# A helical minibinder against a bacterial TIGR04076 family protein

The starting design is a 78-residue minibinder that lays two helices and their connecting loop against its target, a bacterial TIGR04076 family protein.

Target sequence: MKKVKITVVKCGWNQELVDKYATPGLKPCDYNTEGMTFISNGWQKPAGLCDNAWKSMMEYVFALSHGAENFYDGELKNRNAFVASCNDGFRPVSFLIEAMDEDADQMFE

Starting design: GEEMSEEERERAERLMEIYTILAVRVLRRGMTSDEEKVEKFIRRIAEDFPEDIGEKLYNILMELAKPILEEKRERRRR

The predicted pose of the binder on its target:
Amino acid sequence: MKKVKITVVKCGWNQELVDKYATPGLKPCDYNTEGMTFISNGWQKPAGLCDNAWKSMMEYVFALSHGAENFYDGELKNRNAFVASCNDGFRPVSFLIEAMDEDADQMFE
Amino acid sequence: GEEMSEEERERAERLMEIYTILAVRVLRRGMTSDEEKVEKFIRRIAEDFPEDIGEKLYNILMELAKPILEEKRERRRR
Repeated sequence: MKKVKITVVKCGWNQELVDKYATPGLKPCDYNTEGMTFISNGWQKPAGLCDNAWKSMMEYVFALSHGAENFYDGELKNRNAFVASCNDGFRPVSFLIEAMDEDADQMFE
Repeated sequence: GEEMSEEERERAERLMEIYTILAVRVLRRGMTSDEEKVEKFIRRIAEDFPEDIGEKLYNILMELAKPILEEKRERRRR
């Protein structure tokens, strides 16, 4: 398995949706800051990563650690990467998820 | 595999079921429709396991991938 690097690349805000559907006082995500980086071993959520973000990306982290490439048949410039978002519809945080060259610990070695 | 205990082998077989679920999710969602790359992915998953368990997992996933890839090719208008 390969290690997988997870980077916060955009903290989003859907102003139109917030105006229509959110209660007053909704604020941007305070768990994530652009540039924050996490390393996964391919099967565990790295410490400090938001649980909701992990739910949205875990299968792609697993796949990238196992050599998956060319997601959506060429949507990514880097074949060994994916862009995921957390599951928040008002303030989606986007993550760049990249397979690394460094090996992770093997489960049955 | 000759190096694993029977307990480790039983754990590996249970984990094979979990890996099947994760792999199928990836195959249905964002994974490439390129069969060669899909086979590579499945082979890399199987390599996490002892050879005999890994061969089972490889065969299971290759069989599950066929209808998934066919469905993707029929519905790729998006």

The binder's first helix runs from the target's Phe108 and Met107, past Phe62, to Glu59 and Ala63. The connecting loop hydrogen-bonds to the target's Tyr72 and Asp73, and the second helix returns across its Asn70, Glu69, Ala68 and His66.

All structures and effects on binding described here come from a predictive model, not from experiments. Each variant is built on and compared with the reference, the best design so far.

## Along the two helices

The first variant combines M4V and K37I, and the model finds it about as likely to bind as the start. Binder position 4 has no lasting target contact with either side chain. The binder's Lys37 lies against the target's Glu69 and Asn70, whereas isoleucine reaches only Glu69.

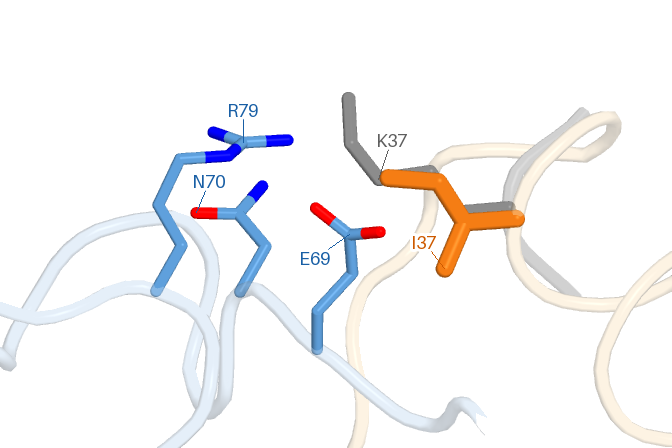
K37I beside the target's Glu69, Asn70 and Arg79, with the old side chain gray, the new one orange and target residues blue. Dashes in these pictures mark polar contacts in a single prediction; some don't hold up in repeat predictions, and the text doesn't count them.

With F41L, the predicted chance of binding holds steady. The binder's Phe41 spans the target's Phe62, Ala63, His66 and Ala68, and the smaller leucine keeps just the last two. Contacts along the binder's first helix also rearrange, which may offset the loss.

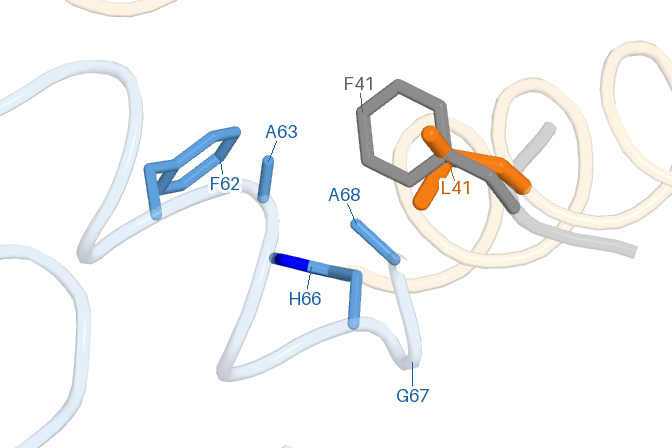
F41L among the target's Phe62, Ala63, His66 and Ala68.

D48L makes little difference to the modelled likelihood of binding. Leucine preserves the contact between the binder's Asp48 and the target's Met1 but cannot form its hydrogen bond to His66. That bond may be dispensable, or new contacts elsewhere with the target's Tyr60 and His66 may compensate.

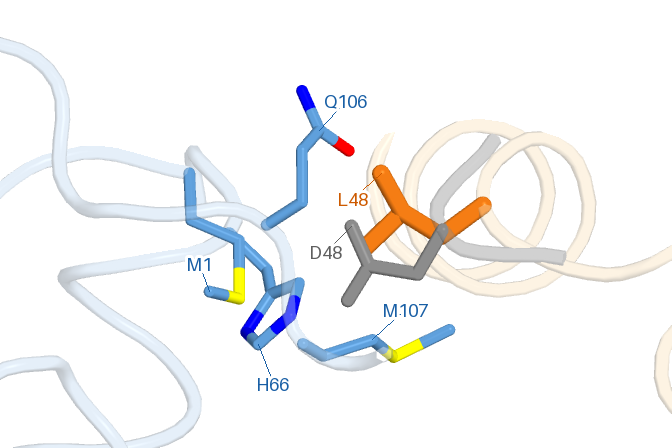
D48L near the target's Met1 and His66.

The R11K variant is, by the model, no more or less likely to bind. The binder's Arg11 only grazes the target's Met107 and Phe108, so little is lost when lysine fails to engage them.

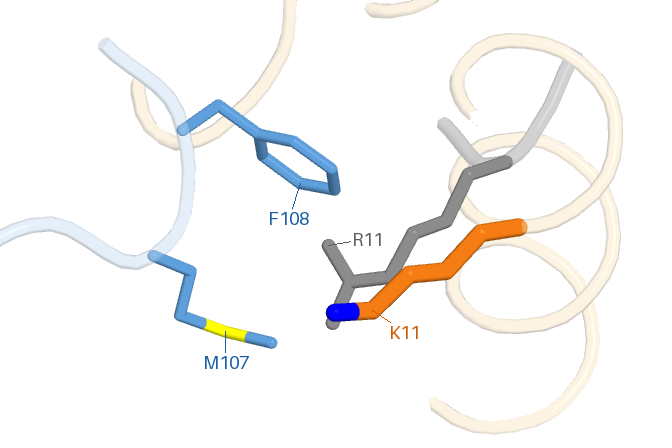
R11K alongside the target's Met107 and Phe108.

K37L makes binding more likely in the model, and this variant becomes the reference. Like isoleucine before it, leucine keeps the target's Glu69 and lets go of Asn70. Its shape may suit the nonpolar stem of the glutamate, but the contacts do not explain the gain, and the isoleucine variant also carried M4V.

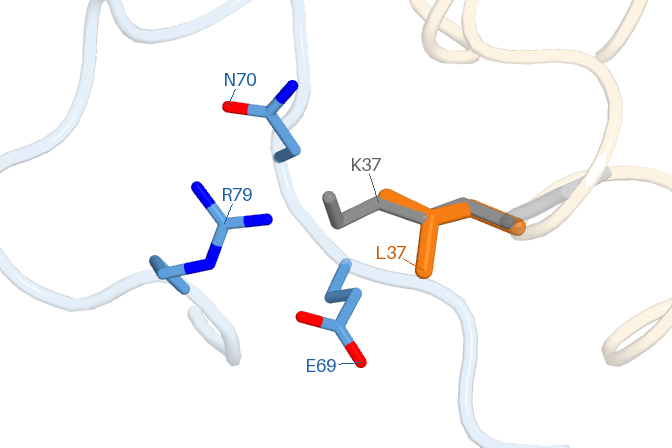
K37L next to the target's Glu69, Asn70 and Arg79.

F41I gives a design predicted to be less likely to bind, so the binder keeps Phe41. In this reference the ring touches the target's Ala63, His66 and Ala68, while isoleucine reaches only Ala68. Leucine retained His66 and was tolerated, suggesting that a side chain branched close to the backbone covers this patch poorly.

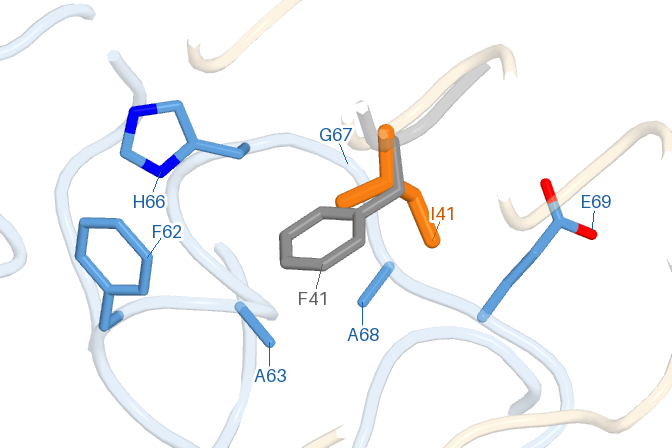
F41I facing the target's Phe62, Ala63, His66 and Ala68.

## The connecting loop and the first helix

After R29H, the model rates binding about equally likely. The binder's Arg29 forms a salt bridge with the target's Glu59 and leans on Tyr60, whereas histidine has a backbone hydrogen bond to Tyr60. Salt bridges at a protein surface often contribute little because water competes for both charges, and that may apply here.

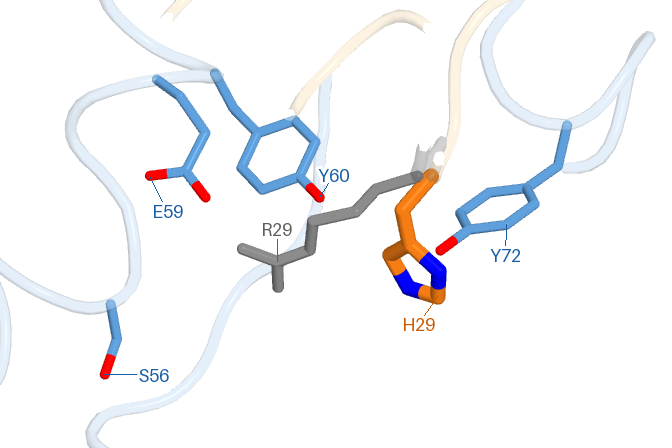
R29H with the target's Glu59, Tyr60 and Tyr72.

R11K, now made alongside the binder's Leu37, again leaves the predicted prospect of binding level. This time arginine does rest against the target's Phe108, yet lysine gives up that contact at no apparent cost.

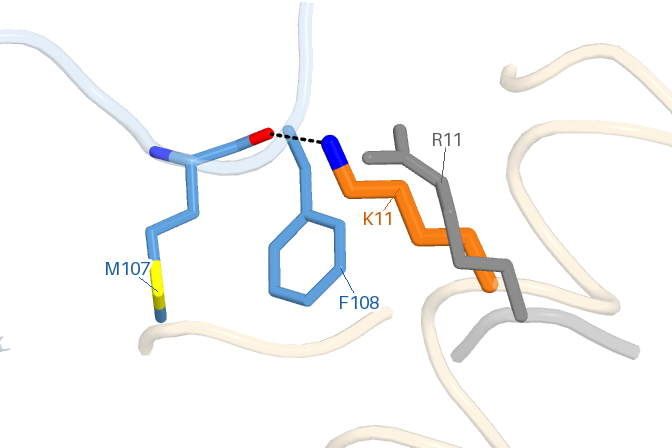
R11K near the target's Met107 and Phe108.

The pair L15M and S33T is more likely to bind, by the model, and both swaps join the reference. At binder position 15, flexible methionine keeps the target's Phe108 and trades Met107 for Trp43. The binder's Thr33 preserves serine's hydrogen bonds to the target's Asp73 and also nestles against it, plausibly through its extra methyl group. Either swap could be responsible, since neither is tested alone.

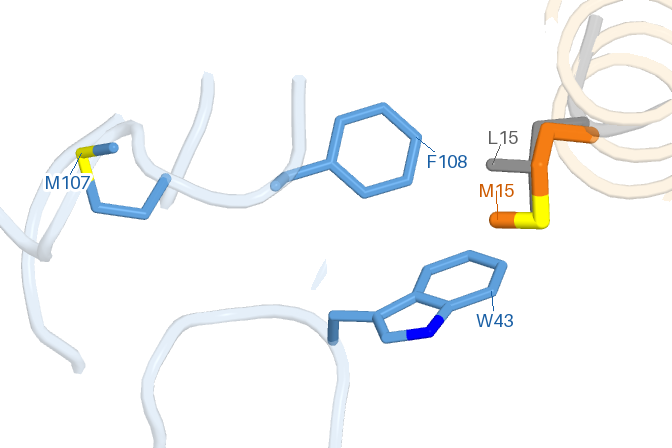
L15M among the target's Trp43, Met107 and Phe108.

R11E reverses a charge without shifting the computed likelihood of binding. The binder's Arg11 has no stable partner on the target in this reference, and glutamate merely brushes the target's Phe108. Together with the lysine variants, this suggests a peripheral position.

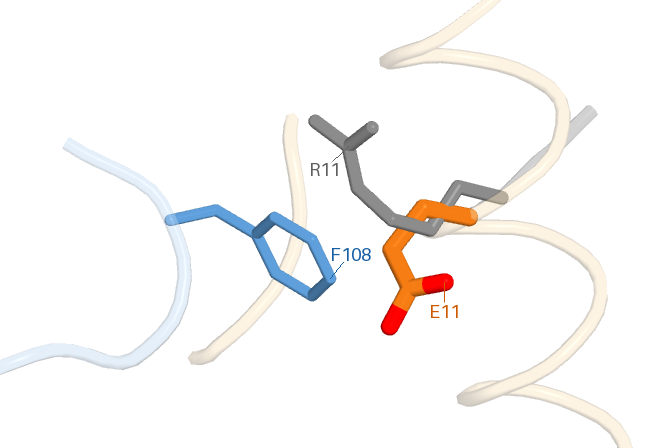
R11E beside the target's Phe108.

Combining R29H with R76K leaves the design about as likely to bind in the model. The binder's His29 again exchanges the salt bridge to the target's Glu59 for a backbone hydrogen bond to Tyr60. Its Lys76 loses the bridge that arginine made to the target's Asp73. Neither charge pair appears essential.

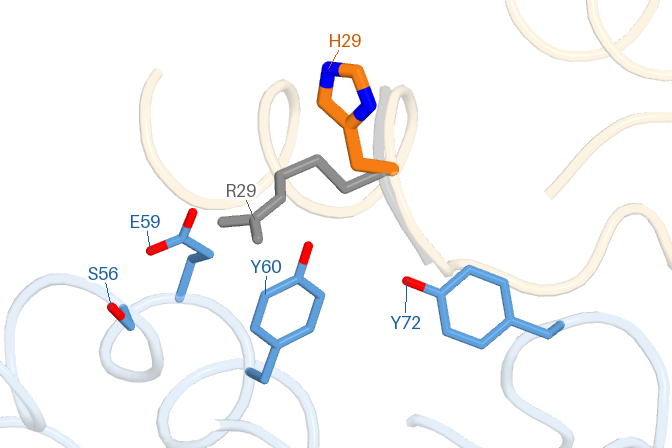
R29H opposite the target's Glu59 and Tyr60.

L22Q with R29K is also neutral for the predicted chance of binding. The binder's Leu22 touches the target's Met58 and Phe62, and the more polar glutamine holds only Phe62. Lysine conserves the positive charge at binder position 29, keeping the bridge to the target's Glu59 while lying against Tyr60.

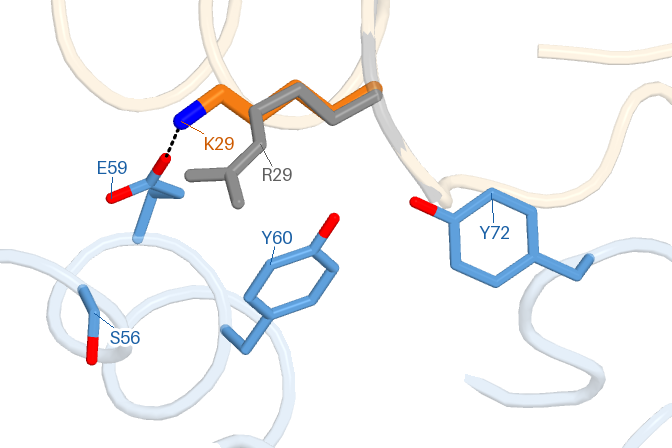
R29K near the target's Glu59 and Tyr60.

For Y19E, the model sees no real change in how likely binding is. The binder's Tyr19 meets the target's Phe62 and His66, while glutamate meets Trp43, Phe62 and Met107. A charge would usually be unwelcome among such nonpolar neighbours, and the contacts leave this tolerance unexplained.

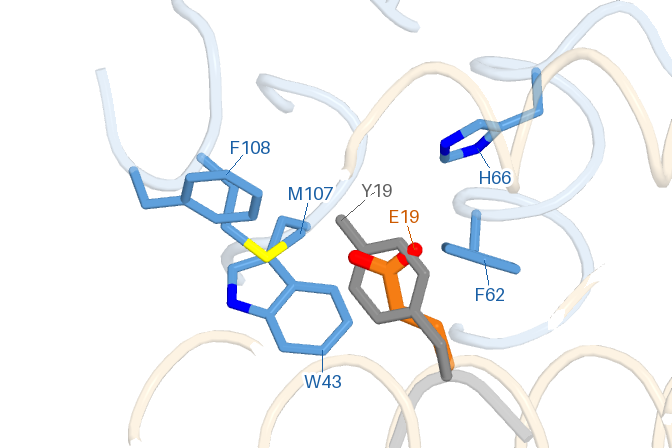
Y19E amid the target's Trp43, Phe62, His66 and Met107.

## The loop and its flanking helices

M31I together with E47H makes the design far less likely to bind, according to the model. Binder position 31 still touches the target's Ala68, and position 47 has no persistent target contact before or after. Nearby, the binder's Val26 and Gly30 lose the target's Tyr60, and its Phe41 loses Phe62, although its Arg25 gains a salt bridge to Glu59. Branched isoleucine may distort the loop, or histidine may unsettle the second helix, but this variant cannot separate the two.

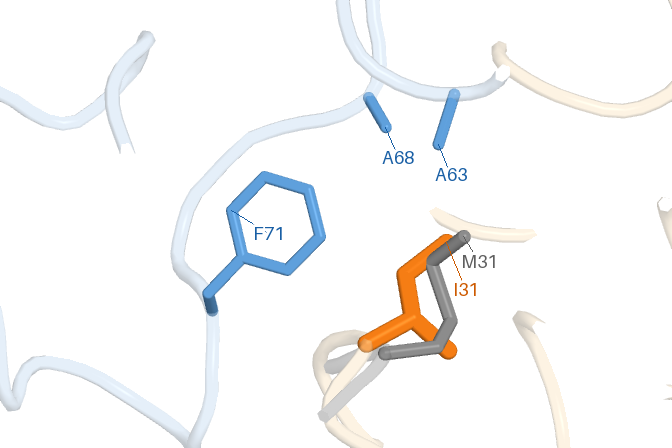
M31I beside the target's Ala63, Ala68 and Phe71.

With R29L and R78H, the modelled odds of binding stay roughly where they were. The binder's Leu29 only skims the target's Tyr60 and Tyr72 and cannot bridge to Glu59, but the binder's Arg25 takes up that pairing, perhaps compensating. At the binder's tip, His78 loses arginine's faint contact with the target's Glu75.

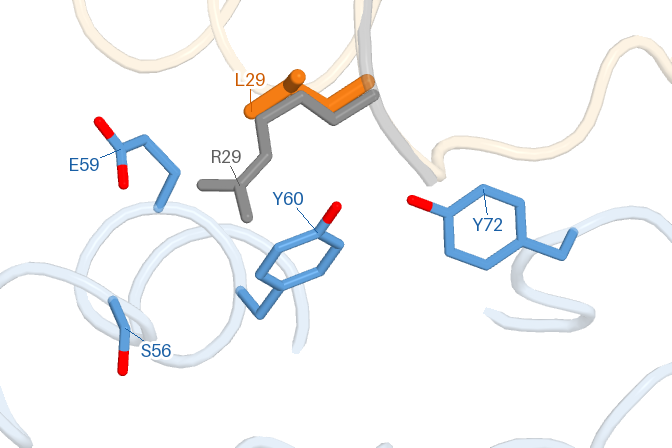
R29L with the target's Glu59, Tyr60 and Tyr72.

I45L raises the predicted likelihood of binding and is carried into the reference. Both side chains sit on the binder's second helix against the target's Phe62 and His66, so no new partner accounts for the gain. Leucine generally suits a helix better than isoleucine, and it may also fit these rings more closely.

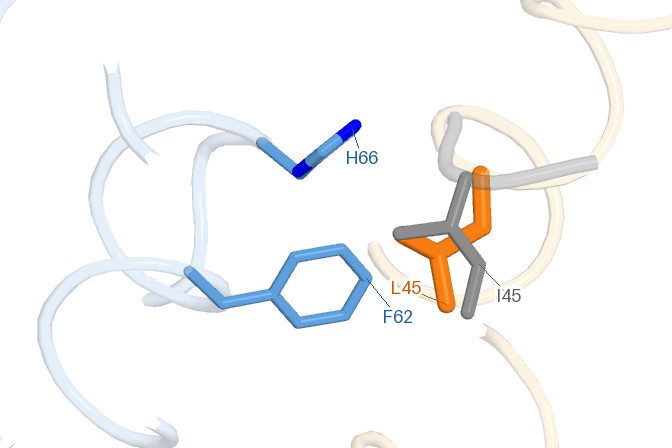
I45L against the target's Phe62 and His66.

The model judges L37N less likely to bind, and the binder's Leu37 stays. Here leucine touches the target's Glu69 and Asn70, while asparagine keeps only Glu69. The binder also loses the hydrogen bond from its Thr32 to Asn70 and the salt bridge from its Lys40 to Glu69. Leucine may therefore help seat this target loop for the polar contacts around it.

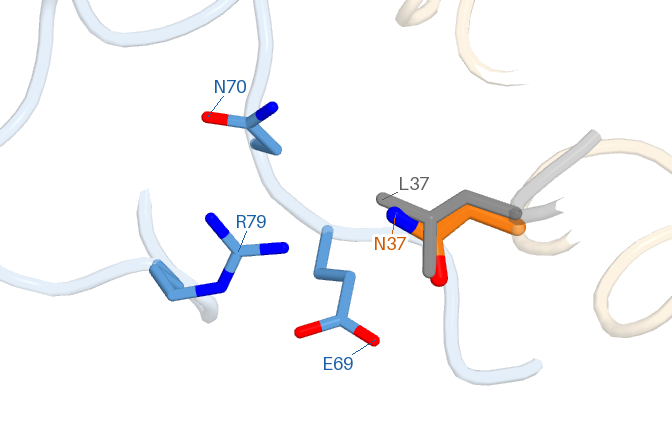
L37N near the target's Glu69, Asn70 and Arg79.

V26I yields a variant with much the same computed chance of binding. Isoleucine retains the contacts of the binder's Val26 with the target's Glu59, Tyr60 and Ala63, and extends to Phe71. There seems to be room for the extra carbon but no reward for it.

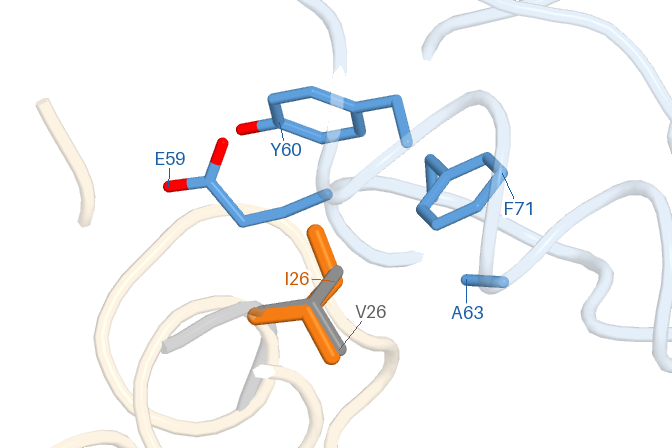
V26I among the target's Glu59, Tyr60, Ala63 and Phe71.

## The whole interface

The best design carries L15M, S33T, K37L and I45L. By the model, it is far more likely to bind than the start, and its interface is predicted with confidence.

Final design: GEEMSEEERERAERMMEIYTILAVRVLRRGMTTDEELVEKFIRRLAEDFPEDIGEKLYNILMELAKPILEEKRERRRR

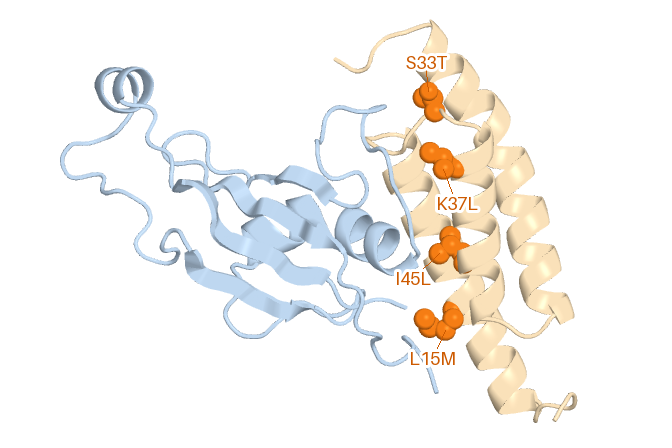
The final complex, with the target pale blue, the binder pale orange and the side chains changed by L15M, S33T, K37L and I45L as orange spheres.

The predictions favor nonpolar cover for the target's Phe62, Ala63, His66 and Ala68, supplied by the binder's Phe41 and Leu45, with Tyr19, Leu22 and Val26 alongside. Against the target's Glu69 and Asn70, they prefer leucine at binder position 37 to lysine or asparagine. In the binder's loop, Gly30 hydrogen-bonds to the target's Tyr60 and Tyr72, while the small, polar Thr32 and Thr33 engage Asp73. The binder's Thr33 is favored jointly with its Met15, which ends up against the target's Met107 and Phe108.

Binder positions 11 and 29 accept varied chemistry, and individual salt bridges appear to matter less than side-chain fit. The changes to avoid, as far as the model can tell, are isoleucine at 41, asparagine at 37 and, above all, M31I combined with E47H.